How does a small binder grip a greasy patch bordered by charges? This site, on a polymerase nucleotidyl transferase domain-containing protein from a Leptospiraceae bacterium, offers leucine and isoleucine on a helix, beside an arginine-bearing loop and an aspartate. Covering nonpolar surface pays, but stripping water from charges costs energy unless they find partners.

Target: MIPPFNTHPLVRQYNDIKKYFRKYETDLSRERIHEFREYARLIDLANMHVAFDITGSLNFGMTVDQSDVDVVLYVHCDDHGLTECTRDNCGKFRDIETQILQTLIRAYAARRHDLQIIDCVNLTLLGHELDRGNAEADIVLRFAFYRSICRSINAALLRPYHLKLQNNSQLVEDLKPHLFAVFDGLCNSSQHRLSMRKYQERLRAMDVAIPDSILTQIRNHLDDFADYDRNEEVLGRLHE

Starting nanobody: EVQLVESGGGLVQAGGSLRLSCVASGITRSMKEQAWYRQPPGNERDWVATILKDVTLEADSVKGRFTVSRDNAKNTLYLQMNSLEPEDTATYYCWDKNRNIWGQGTLVTVSS

In silico complex, binder last:
Amino acid sequence: MIPPFNTHPLVRQYNDIKKYFRKYETDLSRERIHEFREYARLIDLANMHVAFDITGSLNFGMTVDQSDVDVVLYVHCDDHGLTECTRDNCGKFRDIETQILQTLIRAYAARRHDLQIIDCVNLTLLGHELDRGNAEADIVLRFAFYRSICRSINAALLRPYHLKLQNNSQLVEDLKPHLFAVFDGLCNSSQHRLSMRKYQERLRAMDVAIPDSILTQIRNHLDDFADYDRNEEVLGRLHE
Amino acid sequence: EVQLVESGGGLVQAGGSLRLSCVASGITRSMKEQAWYRQPPGNERDWVATILKDVTLEADSVKGRFTVSRDNAKNTLYLQMNSLEPEDTATYYCWDKNRNIWGQGTLVTVSS
């Protein structure tokens, strides 16, 4: 599927840079992607259907042994009314997370990485808000963002919702300023800049000489946002 | 700089119970994954139980009898051991996976 909003320069730049790093995808990244396919399959055997959107270093194919794995969970849920799924209100989310973490513990006792589900997108609520064409619904904006830049596991589950978004031209137009503000915030973040530096270091550790043209693309992507590094605690989070 | 100290081991009759504690000292940042291992006399270390965030898993050989838990406010990991059997005799170690550090161990002896 073509990423939504890929005609916008920030979205295109992000995906072009990601495509370059993906050419040198690590064996460990491939293993981690396979693990999430297995989680989705095992959860499907329990008659629950999930998809994942991959974020962070895994999205870029640049995972190293100690890299945390950060993902978005997609699941249908109406157990607590038509509301967002949180760990506090959603037993289904907690049960899925428990099953994934128990599988991780059992299969990979010697592993160094941690796994974090950073968002749970309730597909039942998402479908409702997409049908309403609600550009003010946070869940719609988050979905549009993830579909623009993330790798997906079990993407077939997401296809009906992607089509609802793609086929509603008024919703697409109404979302543009919101989505592009989110991308502007991402590109301004010290966290994003630091990730780009780490991925470059990882390529150099693999004896890949990064062409000057690619270094220029990365720098141009980041240059409008250089001042944020001096005021952010992102470096503290890296040393966690 | 972080140290792990186990306690609560000792001699107990078969069928009895013990609770092991593992206190972390020093500068303890987020300790997301912690585990108990045991080393029976003359054998290698065996995994007993893990806690990762709020999720627990115990080895099949101890499932239903042993329970891992922790108190993050006290930086303490626990292992509640019930229905003890002579084959549970071992030195029990706690492990902080994120820092790859081990405690000194505490001996549990289960007499028949």
């Amino acid at each position: 599927m073509i990423p939504p909003f890929n005609t916008h320069p920030l979205v295109r730049q992000y995906n072009d840079i990601k495509k370059y790093f993906r050419k040198y995808e690590t064996d460990l990244s491939r293993e981690r992607i396979h693990e999430f396919r297995e989680y989705a399959r095992l959860i499907d055997l329990a008659n629950m259907h999930v998809a994942f959107d991959i974020t962070g270093s895994l999205n870029f194919g640049m995972t190293v042994d100690q890299s945390d794995v950060d993902v978005v969970l997609y699941v249908h849920c109406d157990d607590h009314g038509l509301t967002e799924c949180t760990r506090d209100n959603c037993g289904k989310f907690r049960d899925i997370e428990t099953q994934i973490l128990q599988t991780l513990i059992r299969a990979y006792a010697a592993r160094r990485h941690d796994l974090q589900i950073i968002d749970c997108v309730n597909l039942t609520l998402l479908g409702h808000e997409l049908d309403r064409g609600n550009a003010e619904a946070d869940i719609v904006l988050r979905f549009a963002f993830y579909r623009s830049i993330c790798r997906s596991i079990n993407a077939a589950l997401l296809r009906p919702y992607h089509l609802k978004l793609q086929n509603n031209s008024q919703l697409v137009e109404d979302l543009k300023p919101h989505l592009f503000a989110v991308f502007d915030g991402l590109c301004n973040s010290s966290q994003h800049r630091l990730s780009m530096r780490k991925y470059q270091e990882r390529l150099r550790a693999m004896d890949v000489a990064i062409p000057d043209s690619i270094l220029t693309q990365i720098r141009n992507h980041l240059d409008d946002f250089a001042d944020y590094d001096r005021n952010e605690e992102v470096l503290g989070r890296l040393h966690e | 700089e972080v140290q792990l100290v186990e306690s609560g081991g000792g001699l107990v009759q078969a069928g009895g119970s013990l609770r092991l504690s593992c206190v972390a000292s020093g500068i303890t940042r987020s300790m997301k994954e912690q585990a108990w291992y045991r080393q029976p006399p003359g054998n290698e270390r065996d995994w007993v139980a893990t806690i990762l965030k709020d999720v627990t898993l115990e080895a099949d050989s101890v499932k239903g009898r042993f329970t891992v838990s922790r108190d993050n406010a006290k930086n303490t990991l626990y292992l509640q051991m019930n229905s003890l059997e002579p084959e549970d005799t071992a030195t029990y170690y706690c492990w902080d996976k994120n820092r790859n550090i081990w405690g000194q161990g505490t001996l549990v002896t289960v007499s028949s």

Every structure and binding outcome here comes from computer prediction, not measurement. Residues are numbered sequentially along each chain, not by an antibody scheme, and all edits are to the binder.

## Variant 1: L57W/W95L

Leu57 in CDR2 rests against target Gln102, Ile105 and Arg106, while Trp95 in CDR3 has no steady partner. What happens when they trade side chains?

Prediction: The variant is a much poorer predicted binder, with no reliable pose. Tryptophan may be too bulky against the helix, though losing Trp95 could also matter. The start remains the working design.

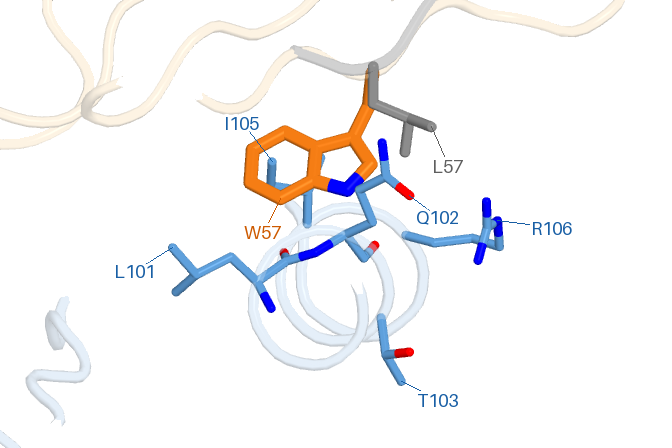
L57W overlaid on the earlier pose, with the old side chain gray, the new one orange, and target residues including Gln102, Ile105 and Arg106 blue. Here and below, any dashes link polar atoms that lie close in one sampled model; the discussion ignores those that don't recur across predictions.

## Variant 2: K53V/K97R

Binder Lys53 hydrogen-bonds to the backbone of target Leu115. Binder Lys97 touches target Arg111 and bonds to its backbone, despite their like charges. Can valine and arginine take over?

Prediction: A far poorer predicted binder results, and it cannot be placed confidently. Valine has no side-chain donor for the Leu115 bond, which is one plausible cause.

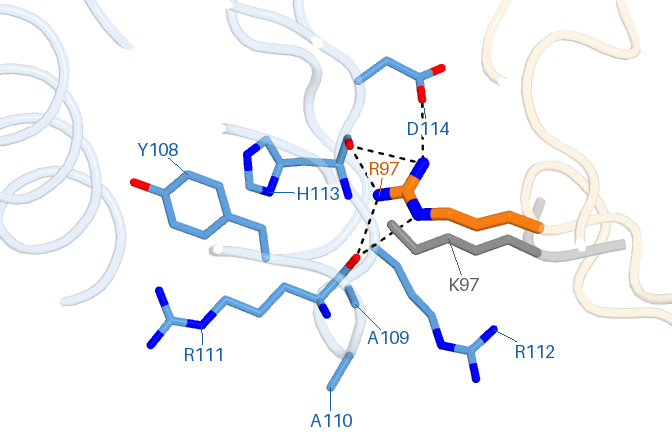
K97R beside the target stretch from Tyr108 to Asp114.

## Variant 3: K32Y/V55N

Lys32 in CDR1 forms a salt bridge with target Asp114, and binder Val55 nestles against target Thr98, Leu101 and Gln102. How do two neutral, polar replacements fare?

Prediction: This is a much poorer predicted binder, lacking a dependable pose. Tyrosine gives up the charge and asparagine brings an amide to a nonpolar contact, so either could be responsible.

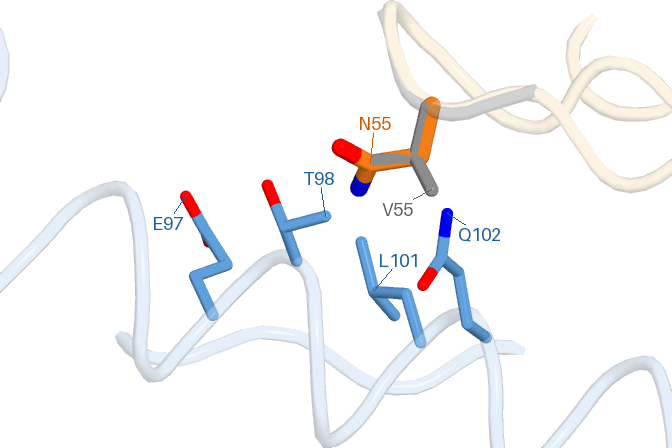
V55N on the earlier pose, near target Thr98, Leu101 and Gln102.

## Variant 4: K32R/V55W

Suppose the same positions keep their character but grow. What do a larger cation facing target Asp114 and a larger hydrophobe facing the helix achieve?

Prediction: They make a far poorer predicted binder, and no convincing complex forms. Since the charge survives, crowding by Trp55 is a reasonable but unproven explanation.

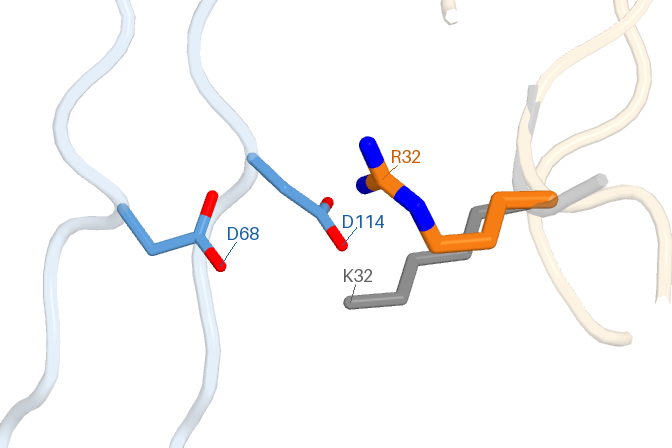
K32R on the earlier pose, with target Asp68 and Asp114.

## Variant 5: L52W/K97W

Binder Leu52 covers target Leu101 and Ile105, and binder Lys97 lies along target Arg111. Does tryptophan suit these places?

Prediction: The pair gives a much poorer predicted binder of uncertain placement. A large ring may not fit where Leu52 sits, and the lysine's hydrogen bond may be missed.

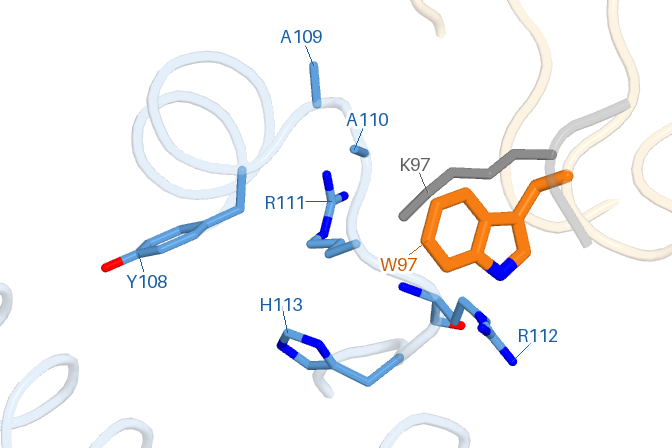
K97W on the earlier pose, beside target Tyr108 through His113.

## Variant 6: R29H/L52D

Arg29 in CDR1 makes no lasting contact. What follows if it becomes histidine while Leu52, facing target Leu101 and Ile105, becomes aspartate?

Prediction: The result is a far poorer predicted binder with no settled pose. Burying a carboxylate against two hydrocarbon side chains is the likely cost.

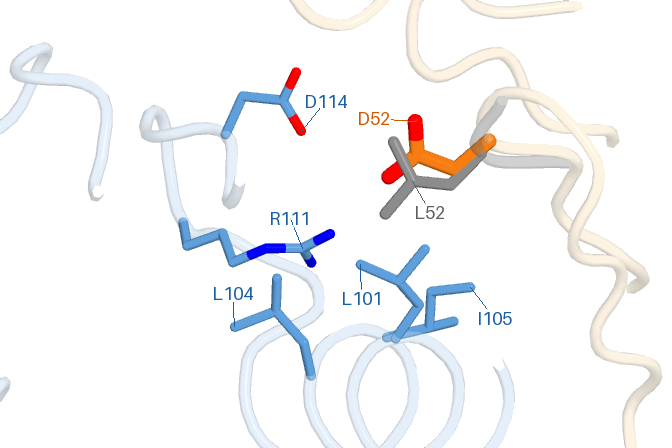
L52D on the earlier pose, near target Leu101, Ile105 and Arg111.

## Variant 7: K53R/T56F

Binder Lys53 bonds to the backbone of target Leu115, and binder Thr56 uses its own backbone to bond to target Gln102. What do arginine and phenylalanine change?

Prediction: This is a better predicted binder, and it becomes the working design. Arg53 keeps the Leu115 bond and adds a salt bridge to target Asp114. Phe56 preserves the backbone bond, while binder Lys97 stops leaning on target Arg111. Arginine's broad guanidinium group may help by serving two partners, though neither edit is tested alone.

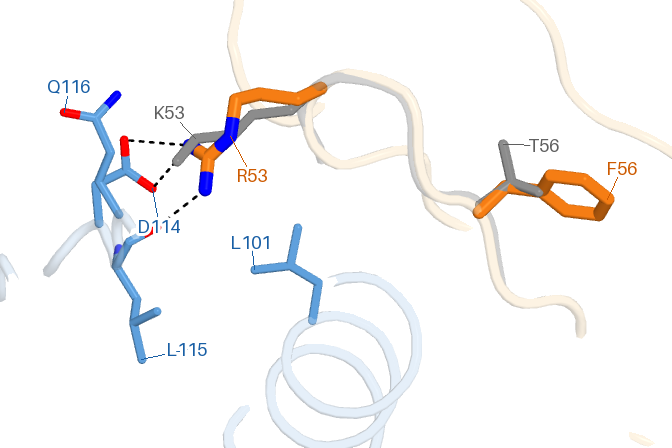
K53R/T56F with target Leu101, Asp114, Leu115 and Gln116.

## Variant 8: K97R/N100Q

In CDR3, Lys97 now bonds to the backbones of target Ala109 and Arg111, and Asn100 has no steady contact. Do two conservative edits matter?

Prediction: They yield a poorer predicted binder and are dropped. Arg97 makes the same bonds near the same positive charge, and Gln100 finds no partner, so the contacts do not explain the decline.

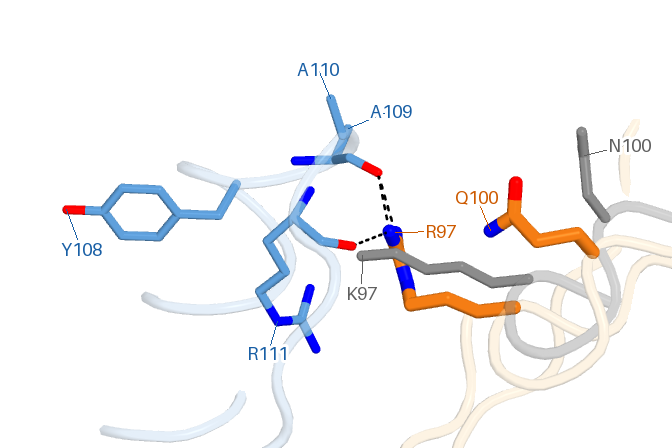
K97R/N100Q with target Tyr108 through Arg111.

## Variant 9: L57A/N100Q

Binder Leu57 lies against target Gln102, Ile105 and Arg106. What if it shrinks to alanine while the unengaged Asn100 becomes glutamine?

Prediction: A better predicted binder emerges, and both edits join the working design. Ala57 touches the same three residues, and framework Trp47 gains contact with target Arg106 and Ala109. Binder Lys97 loses its backbone partners, and binder Glu33 nears the like-charged target Asp114. A smaller residue 57 may let the framework settle closer; N100Q, seen in both a loss and a gain, seems less decisive.

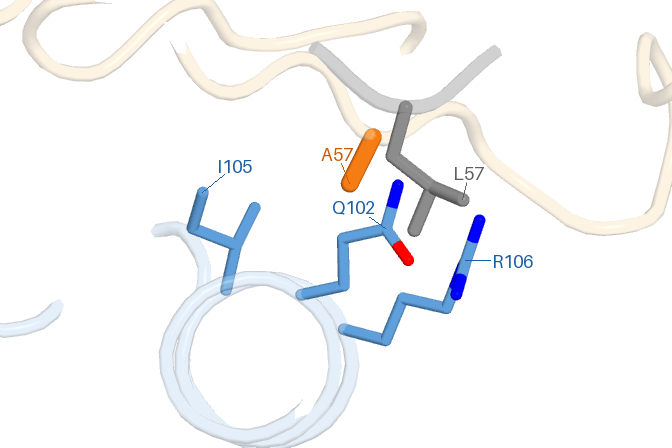
L57A against target Gln102, Ile105 and Arg106.

## Variant 10: L52A/R53K

Binder Leu52 covers target Leu101 and Ile105, and binder Arg53 holds target Asp114 and Leu115. How does trimming one and returning the other to lysine turn out?

Prediction: The variant is a poorer predicted binder. Ala52 only grazes the helix and Lys53 has no stable partner. Binder Lys97 picks up Asp114, but binder Glu58 loses a salt bridge to target Arg106. Thinner nonpolar packing probably contributes.

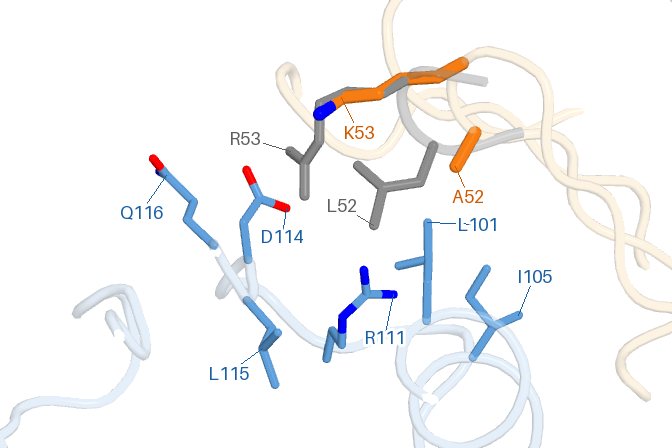
L52A/R53K with target Leu101, Ile105, Asp114 and Leu115.

## Variant 11: T50L/R53F

Thr50 in CDR2 touches target Ile105, while Arg53 makes its polar links to target Asp114 and Leu115. What does a more hydrophobic CDR2 do?

Prediction: It makes a much poorer predicted binder, without a trustworthy pose. Phenylalanine cannot reproduce arginine's bonds, and Leu50 may crowd the helix.

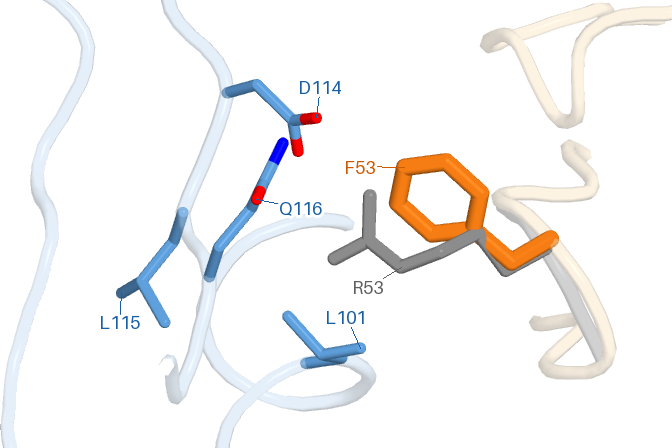
R53F on the earlier pose, near target Leu101, Asp114 and Leu115.

## Variant 12: R53P/A57V

Proline replaces binder Arg53, the partner of target Asp114 and Leu115, and valine replaces Ala57 against target Gln102, Ile105 and Arg106. Which way does the balance tip?

Prediction: It tips toward a poorer predicted binder. Val57 keeps alanine's contacts, but Pro53 has none that last. Binder Leu52 leaves target Leu101, and binder Glu58 loses its bridge to Arg106. New links from binder Trp95 and Lys97 to target Ala110 and Asp114, respectively, apparently fail to compensate. Proline may reshape CDR2.

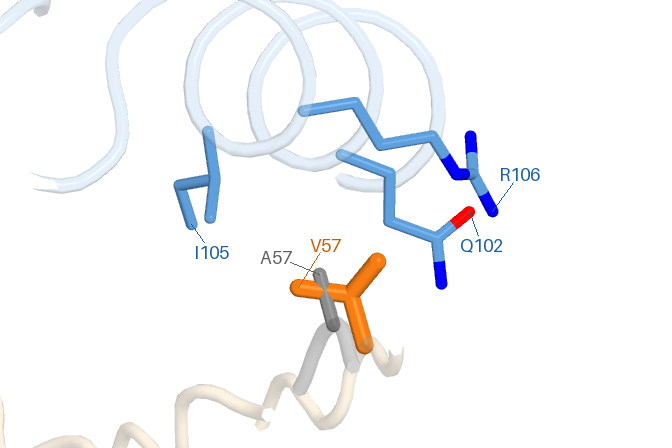
A57V against target Gln102, Ile105 and Arg106.

## Variant 13: S30K/L52I

Ser30 in CDR1 has no regular partner, and Leu52 sits on target Leu101 and Ile105. What comes of adding a charge and swapping leucine for its isomer?

Prediction: This is a poorer predicted binder. Lys30 stays unengaged and Ile52 touches both helix residues. Binder Arg53 leaves target Asp114 and Leu115 for target Glu97, near target Arg87, while binder Lys97 takes Asp114. Isoleucine's branching may fit less well, but the contacts give no clear cause.

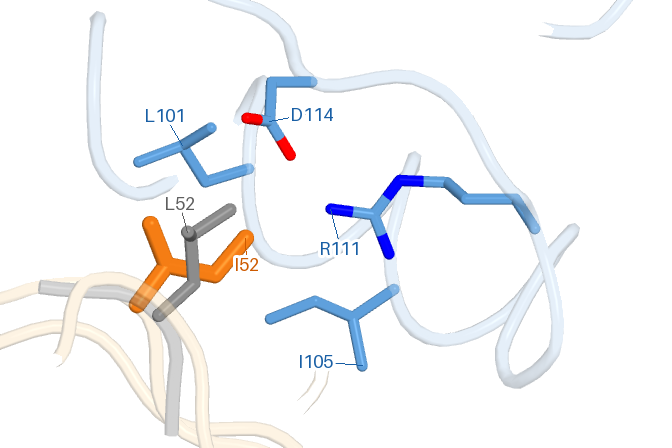
L52I with target Leu101, Ile105, Arg111 and Asp114.

## Variant 14: F56I/R99S

Binder Phe56 bonds to target Gln102 through its backbone, and Arg99 in CDR3 has no steady contact. What is the effect of smaller side chains here?

Prediction: The variant is a better predicted binder and becomes the working design. Ile56 keeps the backbone bond and Ser99 stays free. Framework Tyr37 now bonds to the backbones of target Ala109 and Ala110, and binder Trp95 meets Ala110. Binder Arg53 releases target Asp114 and Leu115, and Ala57 leaves target Arg106. The benefit seems indirect, perhaps a shifted pose or less positive charge facing an arginine-rich site.

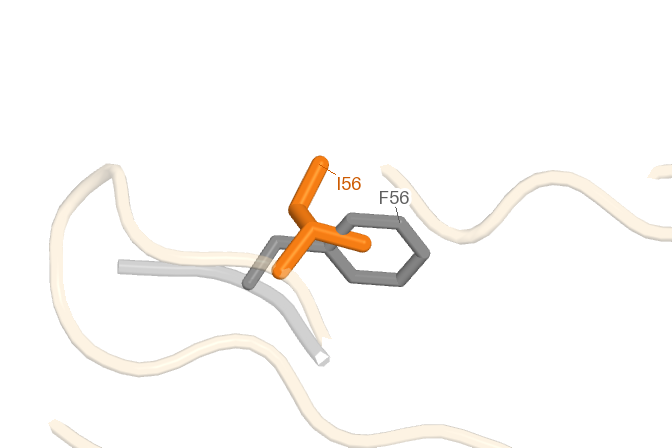
F56I, with no target residue close enough to be drawn.

## Variant 15: E33S/V55I

Glu33 in CDR1 pairs with target Arg111 but sits near the like-charged target Asp114. Binder Val55 touches target Thr98 and Leu101. What if the charge goes and the hydrophobe gains a carbon?

Prediction: A far poorer predicted binder results, with no credible pose. Losing the salt bridge is a likely cause, although Ile55 may also be too large.

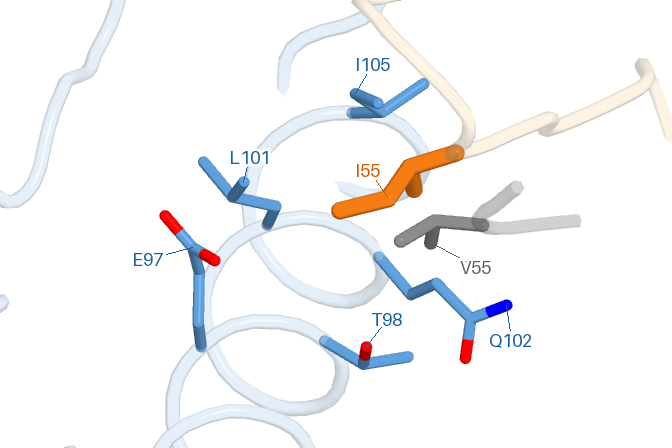
V55I on the earlier pose, near target Thr98, Leu101 and Gln102.

## What the target wants

Variant 14 is the best overall. It carries K53R/T56I/L57A/R99S/N100Q, has a confidently modelled interface, and is a far better predicted binder than the start.

Final design: EVQLVESGGGLVQAGGSLRLSCVASGITRSMKEQAWYRQPPGNERDWVATILRDVIAEADSVKGRFTVSRDNAKNTLYLQMNSLEPEDTATYYCWDKNSQIWGQGTLVTVSS

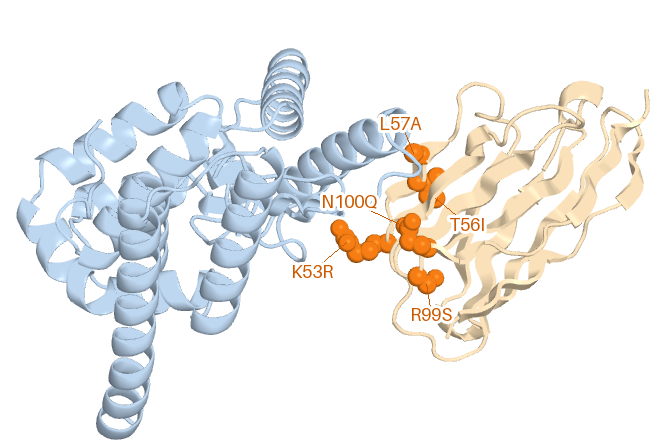
The whole final complex, with the target pale blue, the binder pale orange and side chains that differ from the start as orange spheres.

Because the edits come in pairs, preferences at single positions are inferences. Against the target helix at Leu101 and Ile105, the predictions favor modest side chains in CDR2: Thr50, Leu52, Val55 and a small Ala57, supported by framework Trp47. Binder position 56 bonds through its backbone and accepts varied side chains.

Around that patch, they favor complementary charges. In the final model, binder Glu33 pairs with target Arg111, binder Asp60 with target Arg106, and binder Lys97 with target Asp114. Arginine is favored at binder position 53, although its partner changes from target Asp114 to target Glu97. Binder Tyr37 and Trp95 hold the target loop by hydrogen bonding and packing.

The predictions disfavor designs that put tryptophan at binder positions 52, 55 or 57, bring polar groups onto the nonpolar patch, shrink or rebranch Leu52, or remove the charge from Glu33 or Arg53.